The target is a tail protein from a viral metagenome.

Target sequence: MGTTLNLQTGASNADGQVNAAAFDNSSTTIVLGRLAGGGAYTLFALFDPVNVPNGATIDSAYLSLYSVSIYTNTLLQKVAANAADDTAPPADAATVNGYARTTAKVDWDFANWSANTWYQSGDIKTVIQEIVNRGGWASGQALMILLDDDGTANNNLRAARSWDQAGNVLGPKLDITYSIPAARVWSAPIFF

Starting binder sequence: QLPPQVLHDRVQLRFARGEYLLAQGLPPGTPVSMEAVEEHMDPAERERLLAAQRRIREYFAAQ

This is the structural model for those sequences.
Amino acid sequence: MGTTLNLQTGASNADGQVNAAAFDNSSTTIVLGRLAGGGAYTLFALFDPVNVPNGATIDSAYLSLYSVSIYTNTLLQKVAANAADDTAPPADAATVNGYARTTAKVDWDFANWSANTWYQSGDIKTVIQEIVNRGGWASGQALMILLDDDGTANNNLRAARSWDQAGNVLGPKLDITYSIPAARVWSAPIFF
Amino acid sequence: QLPPQVLHDRVQLRFARGEYLLAQGLPPGTPVSMEAVEEHMDPAERERLLAAQRRIREYFAAQ
């Protein structure tokens, strides 16, 4: 029987994007894709607290973004996490660019988006599983999702909503279903 | 060429205009003044947009 957490970024500084030295955690949008004459964007989203016990089995997990507009261009993205325990909110681009990504990554090639609509990744359980298996992970810590570019063609951008839009109800979501393996039952013989 | 933050500020202006045009039911690329876009925004977002415009202006003034 699995436990489901429905998480969402909870502060202005919990979501945003970077592109090279550019950092923005306070706009009502999070820009994705590859900029003409510039680099590619990375979205960051910090979820805090994440109440998953160390070593739980992650049955499924999904990242969801809320679209700003109609988009039909192609973005190629990949989902990873910061391979660390209890990530603090970042304050600059160098911090986000310096995060060690999980080895586990899940592709997310964006389909057409309608405006003002939630869109969900494929199952990212392998990404979450790597974090909760870390020796220093504990229930209640923060977990940072990173959505990196994965080969988007030049001059292709989209925007998702951030925490700063509409009083905190449209920022990135993370849904996790996890289970705790049944404890091994040891039957000790009773000898008299 | 341009600093990444100036490029990002320009991207933010581009998306703000696009959101305004969508809300007005106008085609992409329709000419619109930034004043009209700013009047459509809530005060906090308006201030962020004005700050982005100021940073762009200051960069080019220093060149």

Nothing here has been measured; all structures and outcomes are computed predictions.

Following H8E+F15Y+E19L, predicted binding is greatly reduced relative to the starting binder, which remains the template, the best design so far. In the template, H8 hydrogen-bonds to target D24 and Y41, F15 nestles among target V31, Y71, L157, R158 and A159, and E19 forms a salt bridge with target R161. The mutant cannot be placed reliably on the target. Putting an acid beside D24 and removing the one beside R161 are plausible causes, though no edit is isolated.

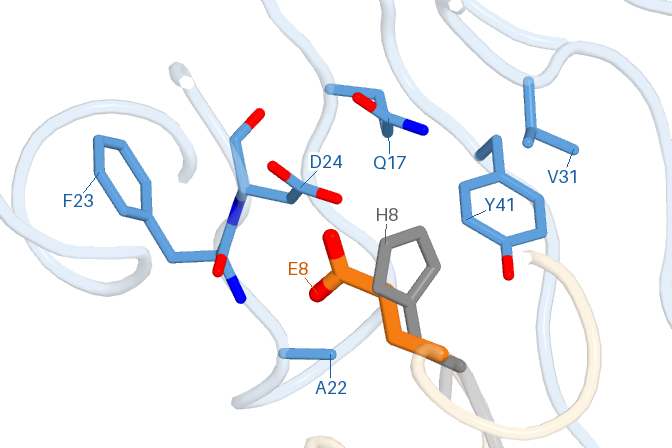
H8E, overlaid on the template's pose, with the old side chain in gray, the new one in orange, and target residues including Q17, D24 and Y41 in blue. In every panel, a dashed line is a polar contact in that particular model; a bond that most other predictions lack is treated as absent in the text.

Introduce L7E+S33P+L50R and the result is an improvement in predicted binding. Binder E7 rests against target L35 as the leucine does, although binder V11 loses its contact there. Neither P33, in a binder loop, nor R50, in the third helix, makes steady contact with the target. The contacts do not explain the gain; proline might stiffen the loop. This mutant becomes the template.

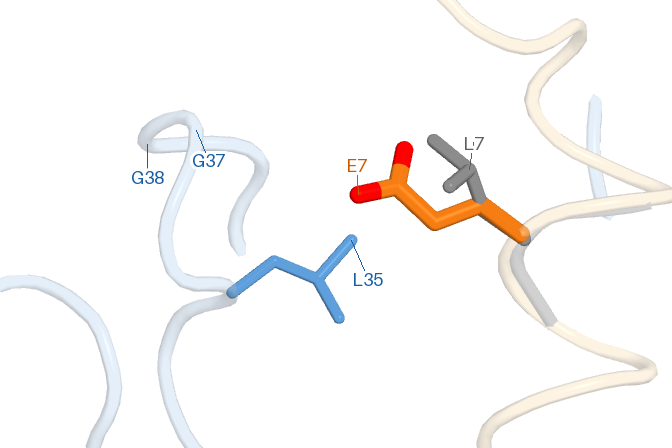
L7E beside target L35, G37 and G38.

P4Q+Q12L+E19T renders the binder far less potent in predicted binding. In the template, P4 lies against target A20, A21 and A22, while Q12 hydrogen-bonds to target D24 and S27. No dependable complex emerges for the mutant. A leucine side chain cannot make those hydrogen bonds, and threonine has no charge to offer target R161, so lost polar pairing may contribute. The template is kept.

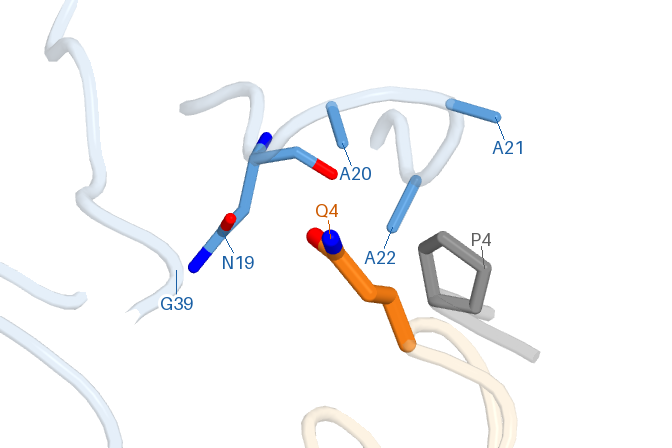
P4Q beside target N19, A20, A21 and A22.

Q5W+E7D gives what is predicted to be a much poorer binder than the template. Binder Q5 only grazes target A22 and F23, and E7 leans on target L35. The mutant's position is uncertain, but tryptophan may be hard to accommodate, and aspartate has both less reach and less tendency to form a helix than glutamate. Neither edit is retained.

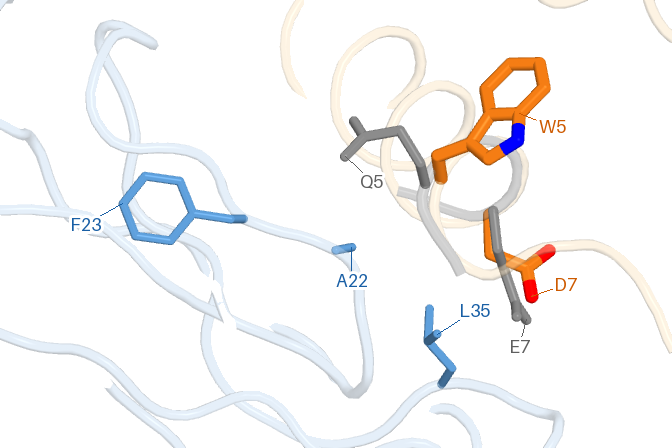
Q5W+E7D with target A22, F23 and L35.

As for E7W+R14W+E19D, this mutant is modelled to bind much more loosely and is set aside. Binder W7 still meets target L35, while W14 gives up arginine's faint contact with target L157. Binder D19 keeps the salt bridge to target R161 but no longer reaches V68, suggesting that glutamate's extra methylene is useful. A new hydrogen bond from binder R48 to the backbone of target S26 evidently does not compensate.

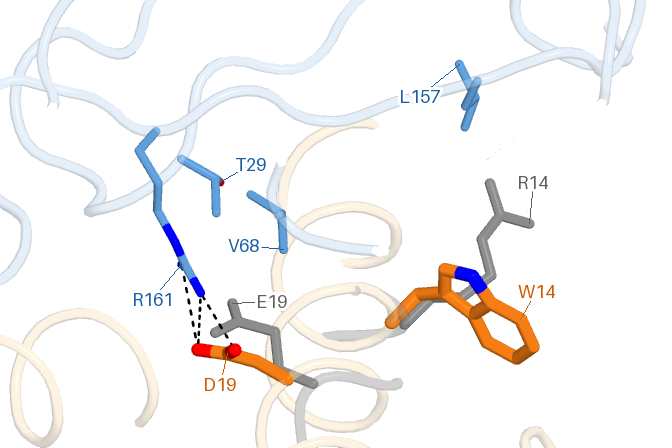
E19D and R14W with target T29, V68, L157 and R161.

There is reason to expect that P4N+R48Q makes binding much weaker. Binder N4 hydrogen-bonds to target N19 but leaves A21 and A22. Binder Q48 still bonds to target S26, yet lacks arginine's salt bridge to D24 and its contact with S27. Elsewhere, binder E7 gains hydrogen bonds to the target backbone at A36 and G37, while binder H8 and F15 lose some packing. The added bonds seem a poor exchange, and the template stands.

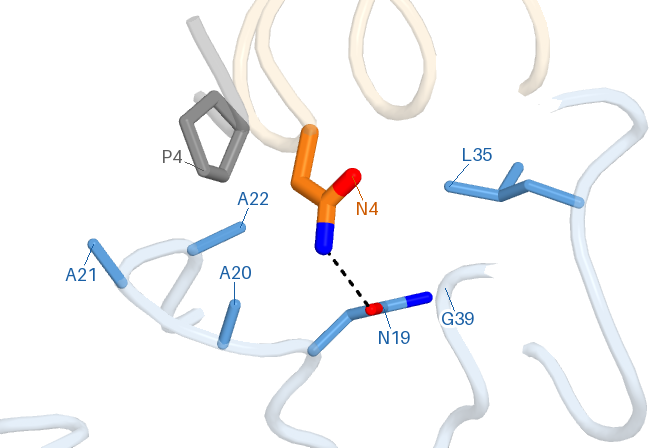
P4N among target N19, A20, A21, A22 and L35.

Following Q5K+E7P+R14K, computed binding is sharply reduced, and the edits are dropped. Binder Q5 and R14 only skim the target, whereas E7 contacts target L35. The mutant has no trustworthy placement. Proline lacks a backbone amide hydrogen, so at position 7 it may distort the first helix immediately before binder H8.

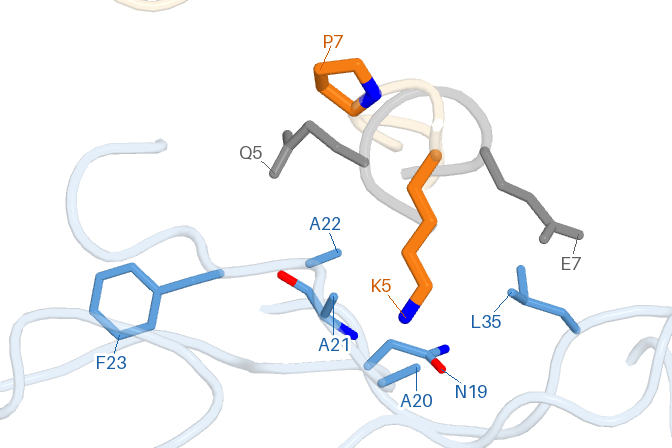
Q5K and E7P, overlaid on the template's pose, with target A21, A22, F23 and L35.

Introduce H8D+Q12E+F15I and the result is a steep decline in predicted binding. Binder H8 and Q12 both hydrogen-bond to target D24 in the template, so these edits would set acids on either side of an acid. Isoleucine also removes the aromatic ring that lies by target V31 and Y71. Repulsion and lost packing are reasonable inferences, although the mutant's own contacts are unresolved. The template is unchanged.

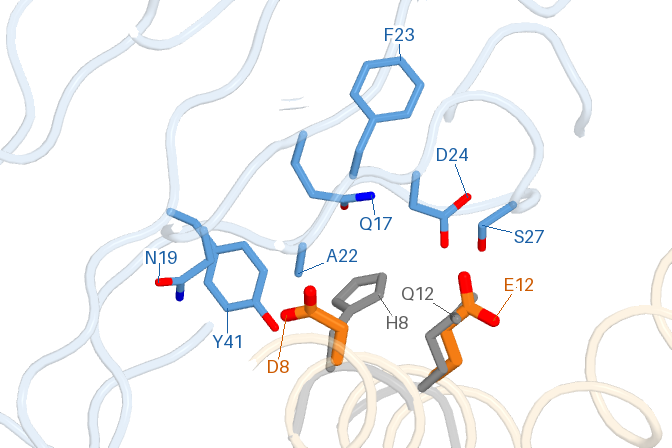
H8D and Q12E, overlaid on the template's pose, with target Q17, D24, S27 and Y41.

V11K+E19V+E45V is predicted to render the binder much less potent at binding the target, and is discarded. Binder V11 sits against target V31 and L157, a nonpolar patch ill suited to lysine's charge. Valine at binder position 19 cannot pair with target R161, while binder E45 has only a glancing contact with target T28 to lose. Without a reliable complex, these costs remain conjectural.

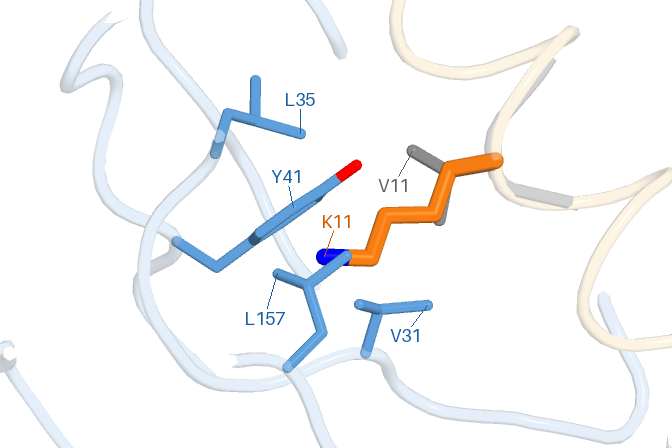
V11K, overlaid on the template's pose, with target V31, L35, Y41 and L157.

With H8L+E19Y+E45S, the prediction is a far poorer binder than the template, which is retained. Binder H8 fits among target Q17, A22, D24 and Y41, combining packing with hydrogen bonds. Leucine could supply bulk there but not the bonds, and tyrosine at position 19 forfeits the charge facing target R161. Either loss could explain why the mutant finds no well-defined position.

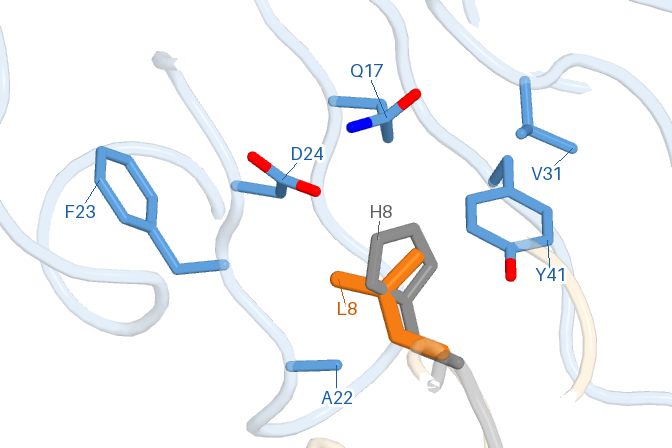
H8L, overlaid on the template's pose, with target Q17, A22, D24 and Y41.

In the case of P4A+L21D, the mutant is computed to bind more loosely. Binder A4 retains proline's contacts with target A21 and A22 but loses A20. Binder position 21 has no persistent target contact as either leucine or aspartate. The cost could come from reduced packing at position 4 or from aspartate destabilizing the first helix. Neither edit goes forward.

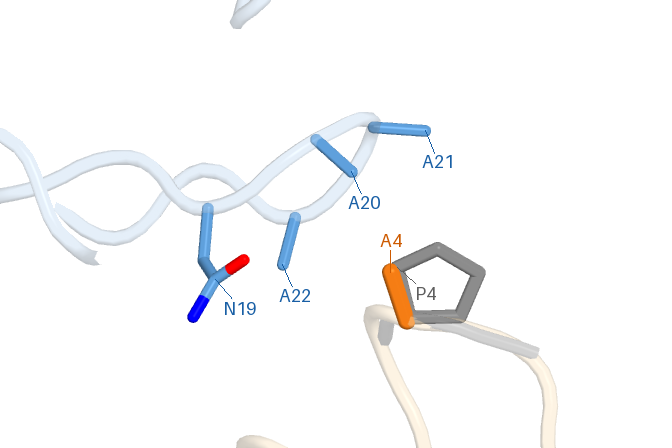
P4A beside target N19, A20, A21 and A22.

E7K+F15Y+E45P can be expected to make binding much weaker, so the template stays. The mutant's arrangement on the target is unclear. Tyrosine adds a hydroxyl where binder F15 meets a largely nonpolar surface that includes target V31 and A159. Lysine also reverses the charge beside target L35, and proline may disturb the binder's third helix near target T28. Any of these could contribute.

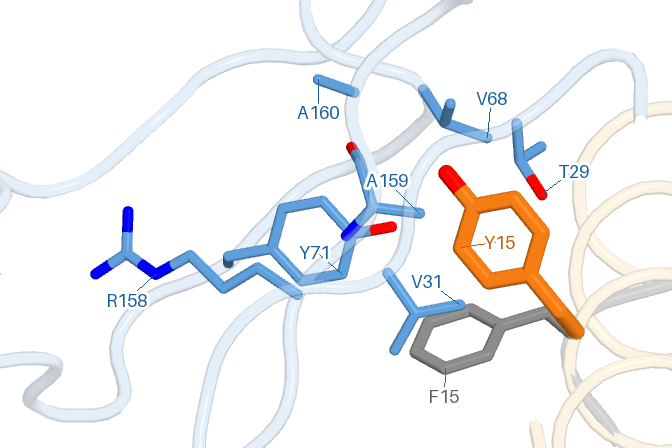
F15Y, overlaid on the template's pose, with target V31, Y71, R158 and A159.

Following P4L+Q5V+Q12T, modelled binding is greatly reduced, and the mutant is not kept. No convincing complex is obtained. Threonine may be too short to reproduce the hydrogen bonds from binder Q12 to target D24 and S27, and leucine replaces the compact proline ring beside target A20 to A22. Valine and threonine also branch close to the backbone, which generally disfavors a helix.

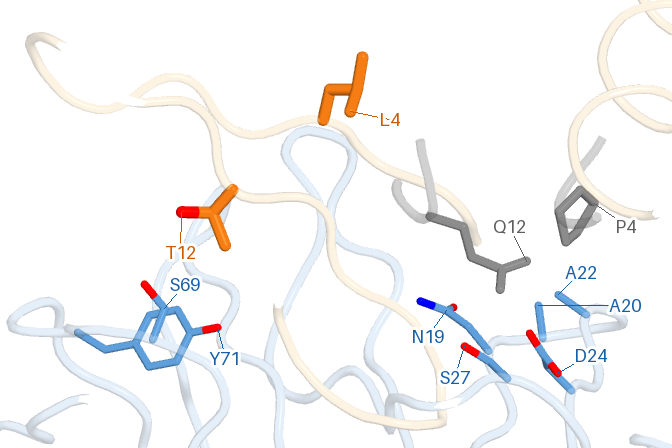
P4L and Q12T, overlaid on the template's pose, with target A20, A22, D24 and S27.

P4R+R14N+E19D renders the binder less potent in computed binding. Binder R4 loses target A21 but hydrogen-bonds to N19 and reaches L35. Binder N14 makes no lasting contact, and D19 again holds target R161 while losing V68. Binder Q12 and R48 both let go of target S27 and gain hydrogen bonds elsewhere. These rearrangements apparently fail to repay the losses, and the template remains.

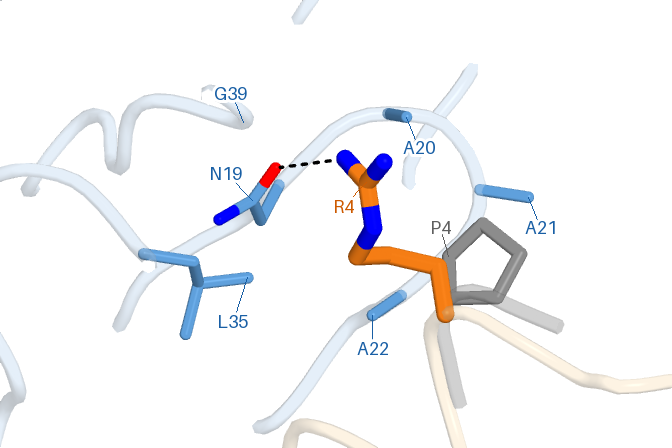
P4R among target N19, A20, A21, A22 and L35.

P4I+F15I+E19D yields a poorer predicted binder than the template and is left behind. Binder I4 touches target N19, A20 and L35, leaving A21 and A22. Binder I15 reaches only target T29, abandoning the broad patch that phenylalanine covers, and D19 keeps only its salt bridge. Binder H8, though unedited, loses target Q17 and D24, which suggests that the helix sits differently.

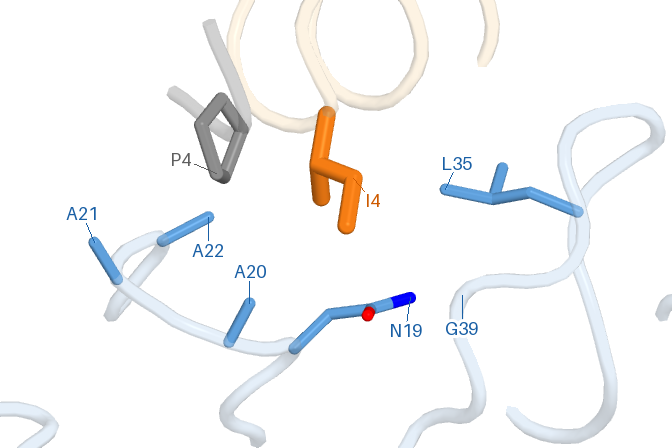
P4I among target N19, A20, A21, A22 and L35.

As for Q5E+D42E, this mutant is predicted to bind more tightly. Binder E5 settles against target A21, where glutamine merely brushes A22 and F23. In a binder loop, E42 turns aspartate's marginal contact with target A166 into a firmer one, plausibly through its greater length. Binder P4 meanwhile loses target A21 and A22. Neither edit can be credited alone, and both enter the template.

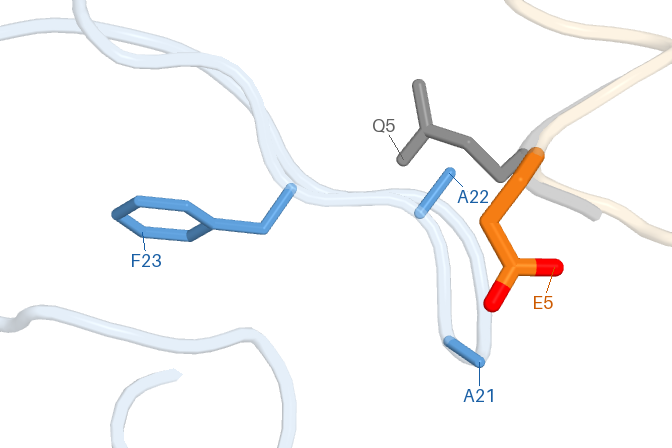
Q5E beside target A21, A22 and F23.

There is reason to expect that E5D+E19A+E42Y makes binding far weaker. The template's glutamates lie against target A21, V68 and A166, respectively, and E19 also pairs with target R161. Alanine cannot form that salt bridge, aspartate shortens the reach at position 5, and tyrosine adds bulk to the loop. The mutant cannot be positioned with confidence, leaving the cause open. The template is kept.

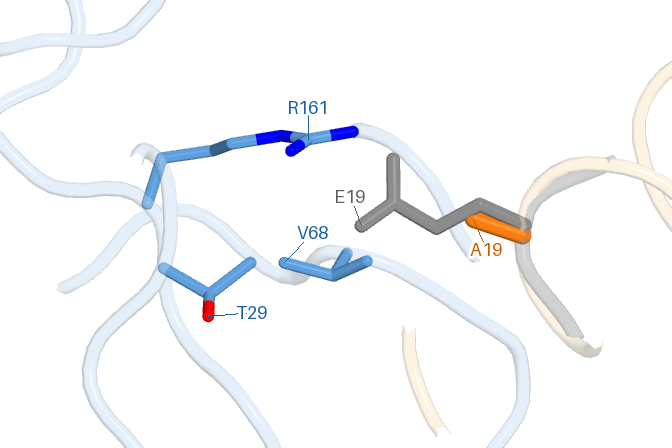
E19A, overlaid on the template's pose, with target T29, V68 and R161.

Following E7A+R10I+E45Q, predicted binding is enhanced. Binder Q45 keeps the contact with target T28 and adds a hydrogen bond to the backbone of target S26, while binder R48 loses a hydrogen bond to S26. Binder A7 now scarcely reaches target L35, and position 10 has no steady contact before or after. Glutamine can donate a hydrogen bond where charged glutamate cannot, which may help, as may alanine's preference for helices. The edits are carried forward together.

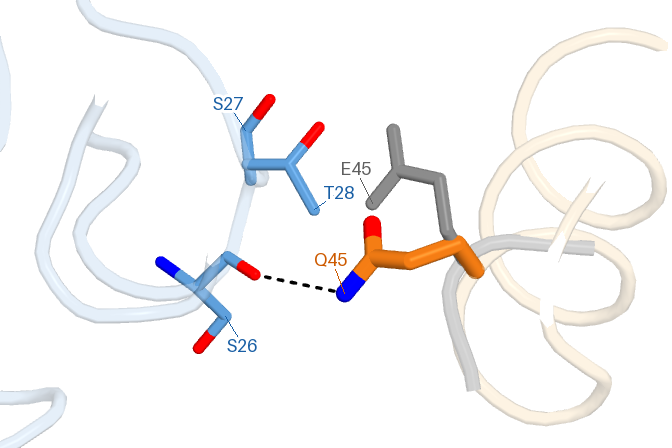
E45Q beside target S26, S27 and T28.

This last mutant is the best design overall and is predicted to bind far better than the starting binder, from which it differs by Q5E+L7A+R10I+S33P+D42E+E45Q+L50R.

Final binder sequence: QLPPEVAHDIVQLRFARGEYLLAQGLPPGTPVPMEAVEEHMEPAQRERLRAAQRRIREYFAAQ

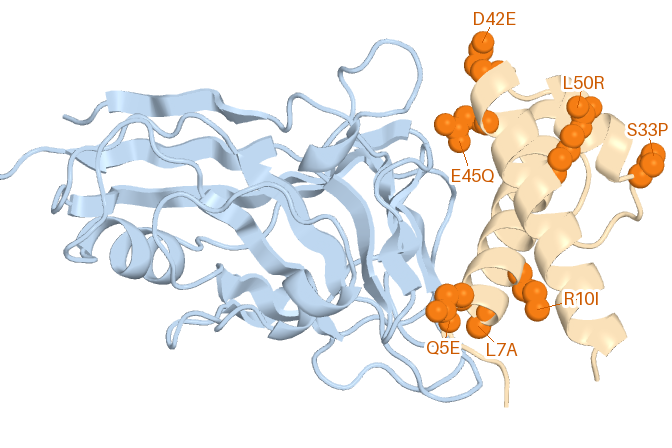
The whole final complex, with the target in pale blue, the binder in pale orange, and side chains that differ from the start as orange spheres.

The predictions favor a binder that preserves the central contacts of its first helix. These are histidine at 8, hydrogen-bonding to target D24 and Y41; a compact nonpolar valine at 11, against target V31 and L157; glutamine at 12, bonding to target S27; and phenylalanine at 15, covering the patch around target Y71 and A159. Glutamate at 19 supplies both the charge for target R161 and the length for V68. At the ends of this face, binder P4 meets target A20 and binder L22 meets target S69. Every mutant altering position 4, 8, 11, 12, 15 or 19 fares worse, although each carries other edits, so no single requirement is proven.

The predicted gains come from edits around or away from that face. The favored combination has glutamates at binder positions 5 and 42, reaching target A21 and A166, and glutamine at 45, beside target S26 and T28. It retains arginine at 48 for target D24 and accepts a small alanine at 7. The predictions argue against acids facing target D24, charge at binder position 11, a hydroxylated or nonaromatic side chain at 15, a shortened or uncharged one at 19, and new prolines within the contacting helices.